# Mutating a minibinder against UPF0102 protein DB32_004213

The binder covered an arginine-rich helix on UPF0102 protein DB32_004213, from Myxococcota, together with neighboring loops and strands. Along that helix, long, positively charged side chains are interspersed with alanines, and a hydrophobic patch lies beside one end.

Target sequence: MLAMRTRAETGSEAEALVAAKLASQGFAILGRNVRVGRLELDVIARRGSMIVVCEVRARSSARIAEPVESIDRAKIARIRRATAQWLTTAGLGGVSVRFDAASVVFDQDPPRIEYYEEAF

Starting sequence of the 93-residue minibinder: MTKVERFPEEAALDVFEALLEEVMKKGGKPPLSEEEVDAMTAEEIRKNMREIYYKYLGDEFAEDIEWLLTQPLMKDLRNARILFKEFLRELAR

Every verdict on binding below came from a calculation on a predicted structure, and nothing was measured.

In the starting model, the binder's first helix ran along the target helix, with binder F7 on the hydrophobic patch and binder D14 and E21 paired with target R80 and R73. The binder's fourth helix brought E63 and D64 to target R38, R78 and R81. Each trial mutated the parent sequence, meaning the best design up to that point, and was compared with it.

1. L13V/E21D was predicted to be strongly deleterious. Both positions lie in the binder's first helix, where L13 had no consistent contact with the target and E21 formed a salt bridge with target R73. The variant could not be placed reliably, so its contacts were unknown. Aspartate has less reach than glutamate, and valine favors a helix less than leucine does, so either could have contributed. The pair was discarded.

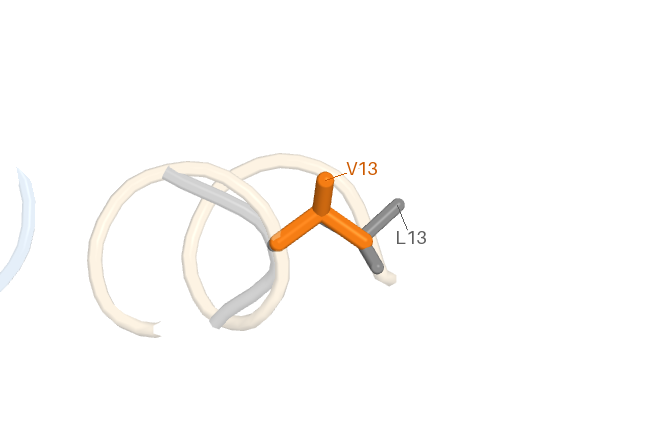
L13V overlaid on the parent's pose, with the old side chain gray and the new one orange; target residues, blue in the close-ups, are too distant to appear here. In every panel, a dashed line is a polar contact in that particular model; a bond that most other predictions lack is treated as absent in the text.

2. R93Q left predicted affinity essentially unchanged. This is the binder's last residue, and neither arginine nor glutamine engaged the target steadily. Removing a positive charge might seem useful against a basic surface, but this one was probably too remote to matter. The parent sequence kept R93.

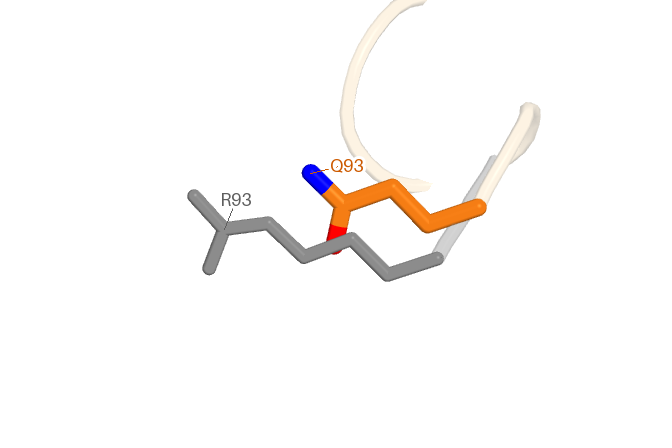
R93Q, with no target residue near enough to show.

3. D14S outperformed the parent sequence in silico. In the binder's first helix, D14 had rested against target A77 and formed a salt bridge with target R80. Serine kept the first contact and gave up the second. Elsewhere, binder V4, F7 and W67 gained contacts with target G94, L87 and A84, respectively, while binder M1 left target S96. The smaller side chain may have let the binder settle into packing that was worth more than the ion pair. D14S was carried forward.

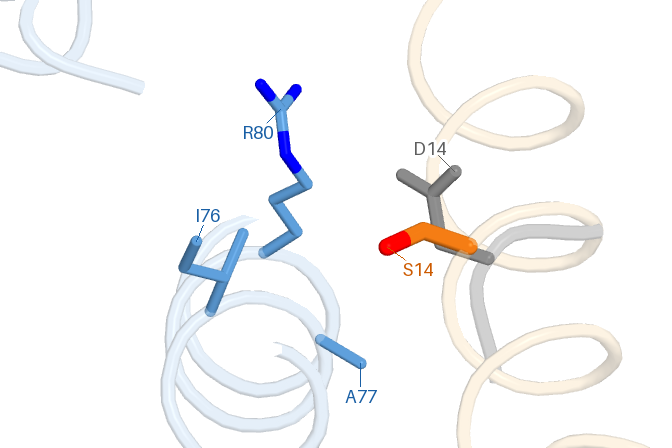
D14S beside target I76, A77 and R80.

4. With E21D alone, predicted affinity decreased. Binder E21 had formed a salt bridge with target R73, whereas aspartate, shorter by one methylene group, only grazed it. The charge was the same, which points to reach as the missing property. The loss was milder than in trial 1, although the parent sequences differed, and E21 was retained.

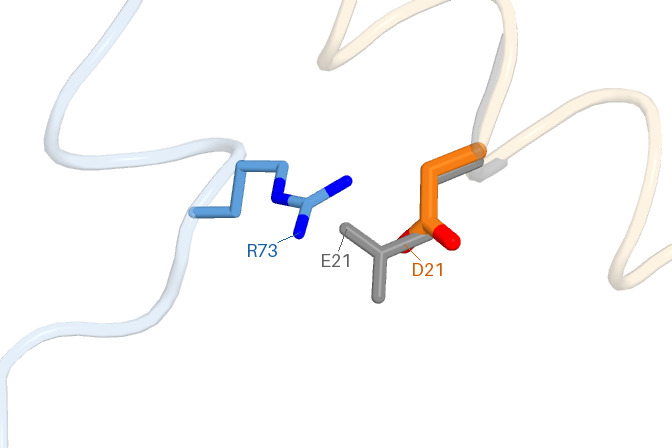
E21D beside target R73.

5. K47R was predicted to be neutral. Position 47 lies in the binder's third helix and had no lasting contact with the target before or after. Exchanging one long, positive side chain for another presumably changed little that the target could sense, and the mutation was not adopted.

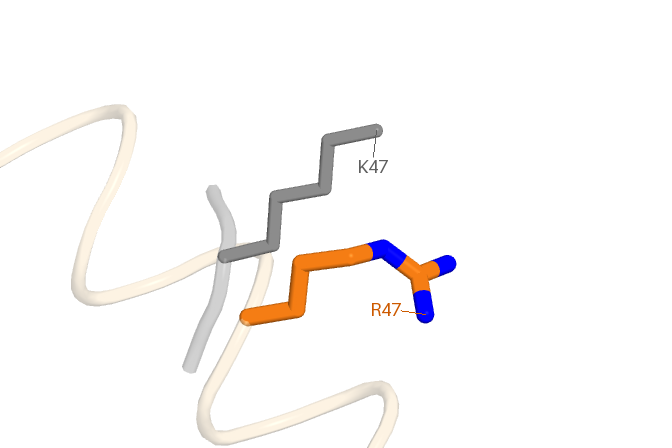
K47R, with no target residue within drawing distance.

6. E17N was expected to give a much weaker binder and was dropped. E17, in the binder's first helix, had only brushed target R73, yet the variant had no dependable binding pose. So slight a contact does not explain the result. Asparagine's low preference for helices is one possible cause.

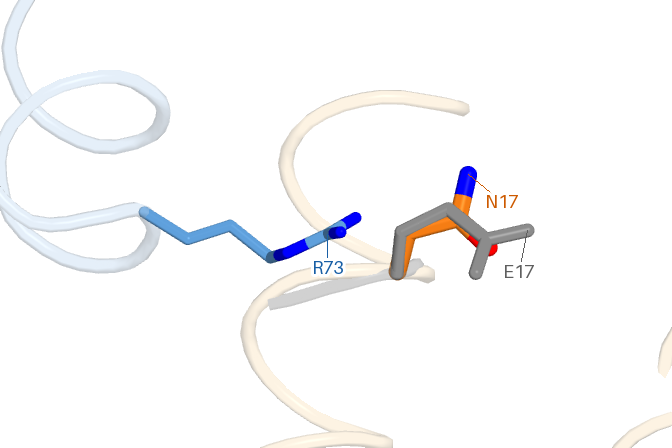
E17N overlaid on the parent's pose, near target R73.

7. S14Y/E63I underperformed by a wide margin in silico. Binder S14 had sat against target A77. Binder E63, in the fourth helix, had lain against target G37 and R38, hydrogen-bonded to the R38 backbone and formed a salt bridge with target R81. Isoleucine can supply neither polar side-chain interaction, and tyrosine adds a large ring close to the target helix. No reliable complex emerged, the two effects could not be separated, and neither mutation was kept.

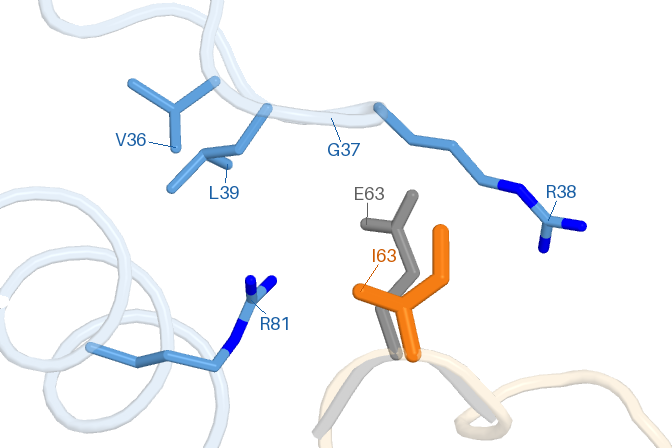
E63I on the parent's pose, among target V36, G37, R38, L39 and R81.

8. E22D/E63F was predicted to destabilize the complex severely and was rejected. E22, in the binder's first helix, had made only marginal contact with target A74, while binder E63 had linked the target's R38 loop and R81. The variant's position on the target was uncertain. Both hydrophobic replacements of E63 had now fared poorly, consistent with a need for its carboxylate, but each came with a second mutation.

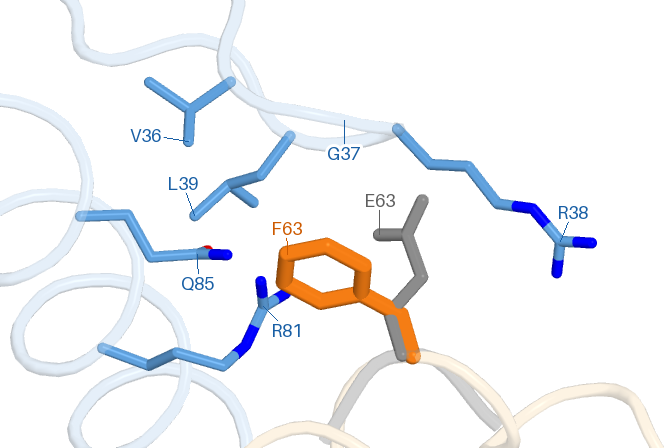
E63F on the parent's pose, with nearby target residues including G37, R38, R81 and Q85.

9. S14Y by itself sharply lowered predicted affinity. Binder S14 had fitted against target A77, and with tyrosine there the binder could not be docked with confidence. The ring probably needed more space than the two helices allowed. This mutation was enough to produce a loss like that of trial 7, which therefore said little about E63I. Serine stayed.

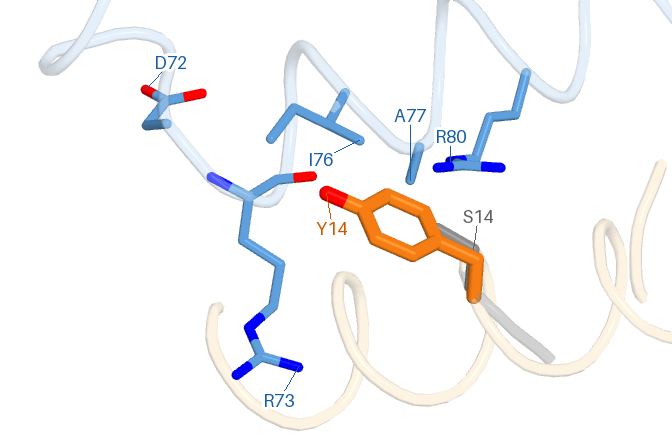
S14Y on the parent's pose, facing target D72, R73, I76, A77 and R80.

10. A11D was predicted to be highly deleterious and was not retained. A11, in the binder's first helix, had nestled against target R80, and the variant yielded no trustworthy pose. An acid next to an arginine can look attractive, but this site probably suited a compact methyl group. Aspartate would add bulk and have to shed bound water to fit.

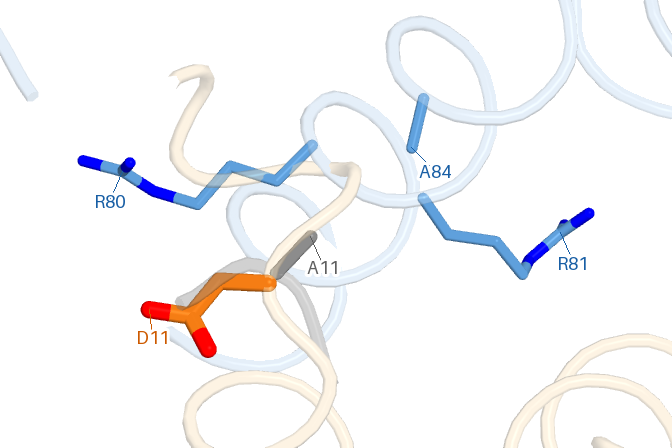
A11D on the parent's pose, next to target R80, R81 and A84.

11. S14N fell far short of the parent sequence in silico. Where serine had touched target A77, asparagine left the binder without a well-defined placement. Size alone cannot account for this, because the similarly sized aspartate had supported a complex in the starting design. Perhaps aspartate partly paid for its bulk by pairing with target R80, which a neutral amide could not do as well. S14 was again kept.

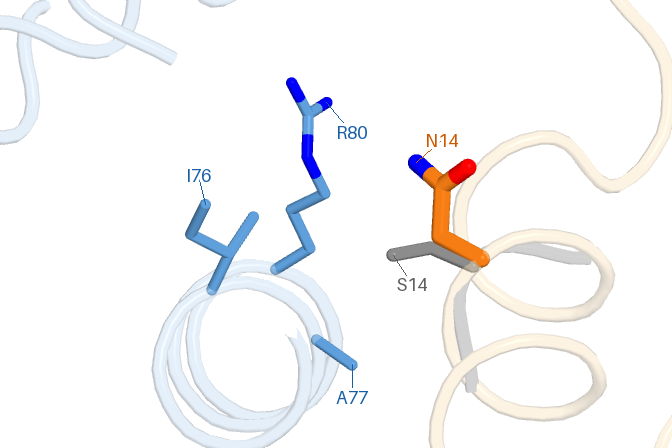
S14N on the parent's pose, opposite target I76, A77 and R80.

12. A18N caused a large drop in predicted affinity and was set aside. Binder A18 had contacted target R73 from the same helical face as positions 11 and 14. No convincing model of the variant complex was obtained. A larger, polar side chain may have disturbed the close approach of the helices, or made the binder's own helix less stable.

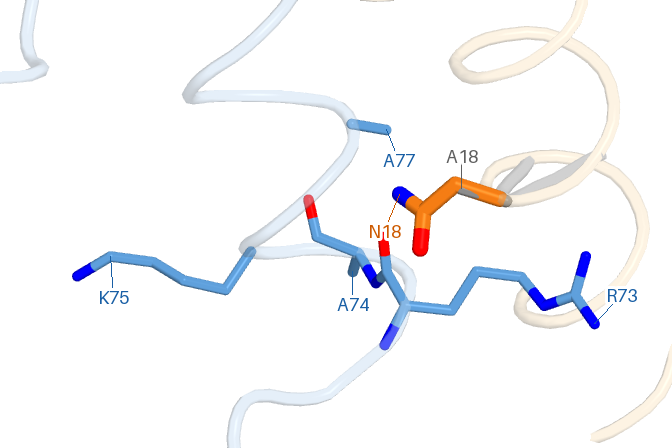
A18N on the parent's pose, alongside target R73, A74, K75 and A77.

13. The Y53F/R81K variant was expected to be a weaker binder. These positions, in the binder's third and fifth helices, had no persistent target contact in either form, but binder W67 lost its contact with target A84. Removing the tyrosine hydroxyl or the arginine guanidinium may have shifted the binder's fold, although the contacts did not reveal how. Both mutations were left behind.

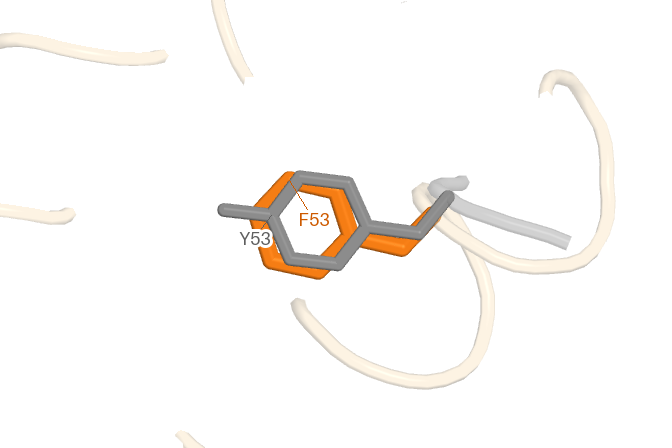
Y53F, with no target residue close enough to appear.

14. P8I/E86K greatly increased predicted affinity. In the binder's first helix, P8 had made no steady contact, whereas isoleucine packed against target A84. Nearby, binder K3 gained a contact with target V95, and binder V4 moved from target G94 to G93. Position 86, in the binder's fifth helix, stayed off the interface. Isoleucine offers a larger hydrophobic surface and restores the backbone NH that proline lacks, a plausible source of the gain, but neither mutation was tested alone. Both entered the parent sequence.

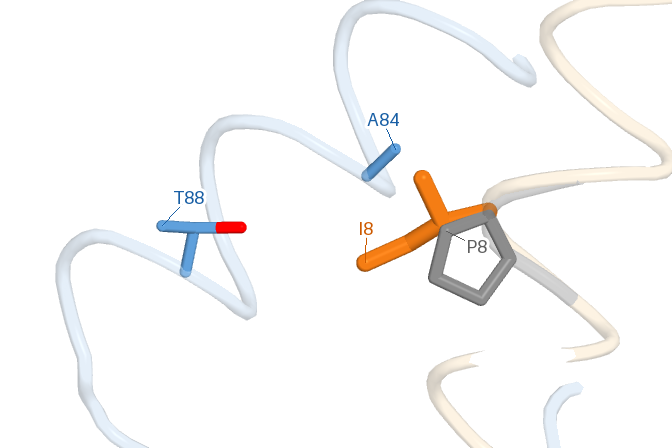
P8I with target A84 and T88.

15. F7W was predicted to destabilize the complex markedly. At this position in the binder's first helix, tryptophan touched the same target residues as phenylalanine: T83, A84, L87, V97 and F99. The contacts therefore did not explain the loss. The larger indole, with its polar NH, may have fitted this mostly hydrophobic pocket less comfortably. F7 remained.

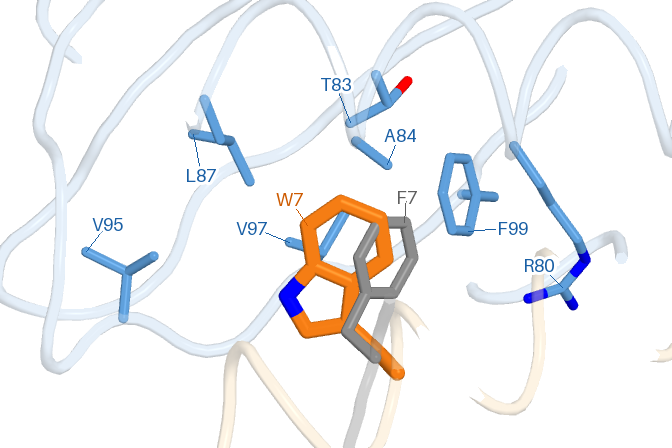
F7W surrounded by target R80, T83, A84, L87, V95, V97 and F99.

16. E60Q performed about as well as the parent sequence in silico. E60, in the binder's fourth helix, had hydrogen-bonded through its backbone to target R38 and R78, and glutamine preserved the bond to R78. Because these bonds used the main chain, the side-chain charge was probably dispensable. With no clear gain, the mutation was not taken up.

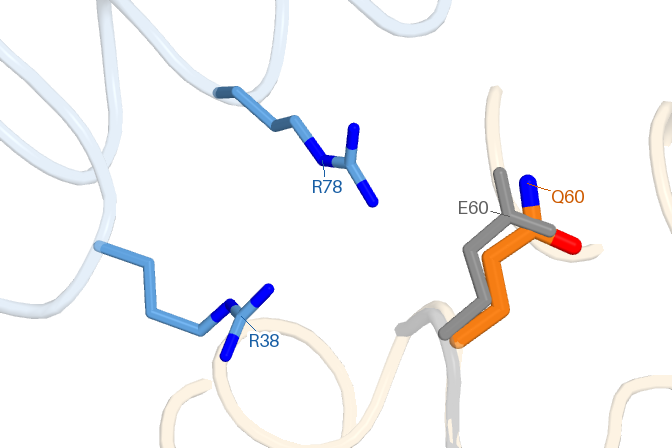
E60Q with target R38 and R78.

17. E17K made no appreciable difference to predicted affinity and was not carried forward. Binder E17 had lightly touched target R73, and lysine made no regular contact. Tolerance of a charge reversal suggests that E17N in trial 6 suffered from something other than losing the acid. Glutamate and lysine both suit helices better than asparagine, which would fit both results, though the parent sequence had changed in between.

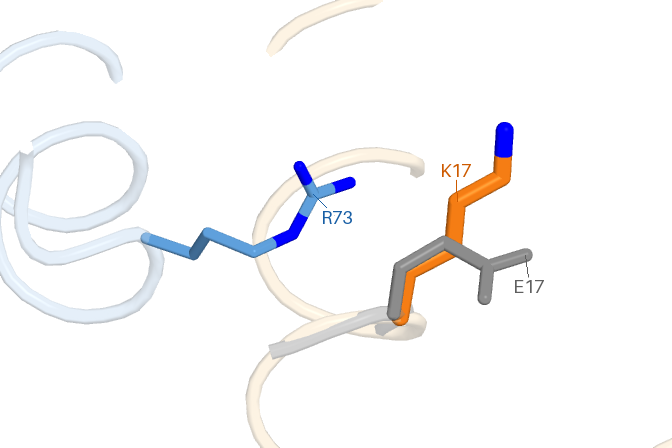
E17K near target R73.

18. A18W/W67Y underperformed in silico and was discarded. At binder position 18, tryptophan exchanged alanine's contact with target R73 for contacts with A74, A77 and R78. At binder position 67, in the fourth helix, tyrosine still met target R81 and Q85 but no longer reached A84. Binder V15, F61 and D64 also lost packing against target A77, R78 and R81, respectively. The bulky W18 may have wedged the surfaces apart, or the smaller Y67 may have covered too little; the trial could not distinguish these.

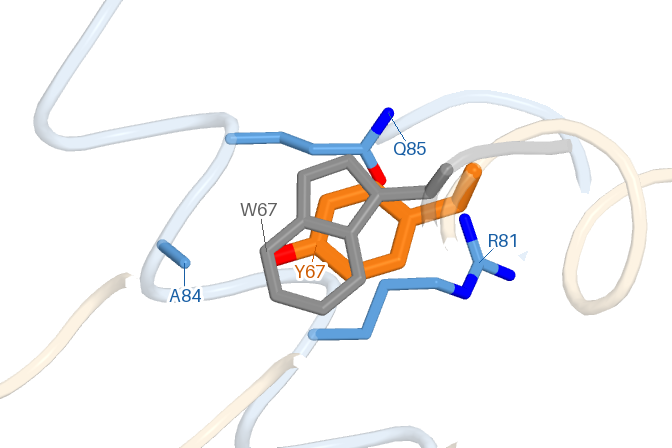
W67Y against target R81, A84 and Q85.

The best design overall came from trial 14 and carried P8I/D14S/E86K. It was predicted to bind far more strongly than the starting design, and its interface was modelled with confidence.

Final sequence: MTKVERFIEEAALSVFEALLEEVMKKGGKPPLSEEEVDAMTAEEIRKNMREIYYKYLGDEFAEDIEWLLTQPLMKDLRNARILFKKFLRELAR

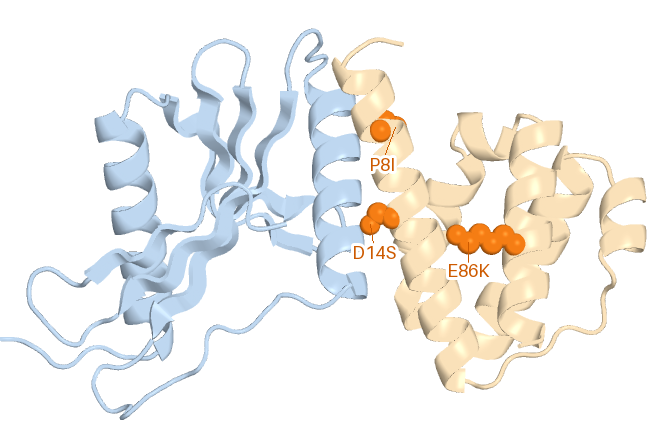
The whole final complex, with the target pale blue, the binder pale orange and the side chains that differ from the start shown as orange spheres.

Against this target, the predictions favored well-fitted hydrophobic side chains at the start of the binder's first helix. Binder F7 occupied the pocket formed by target T83, A84, L87, V97 and F99, with binder V4 on target L87 and G93. Binder I8, introduced together with E86K, covered target A84. Further along, the favored residues were compact: binder A11 against target R80, serine at binder position 14, and binder V15 and A18 against target A77 and R73.

Around that packing, the favored design met the target's arginines with acids able to reach them. Binder E21 paired with target R73, binder E63 with target R38 and R81, and binder D64 with target R78 and R81, while binder F61 and W67 laid aromatic rings against the same basic stretch. Of these, only E21 was tested alone. The predictions argued against shortening that glutamate, enlarging F7 to tryptophan, or placing aspartate at binder position 11, tyrosine at 14, or asparagine at 14, 17 or 18. Single substitutions at binder positions 47, 60 and 93, and lysine at 17, were tolerated but brought no predicted benefit.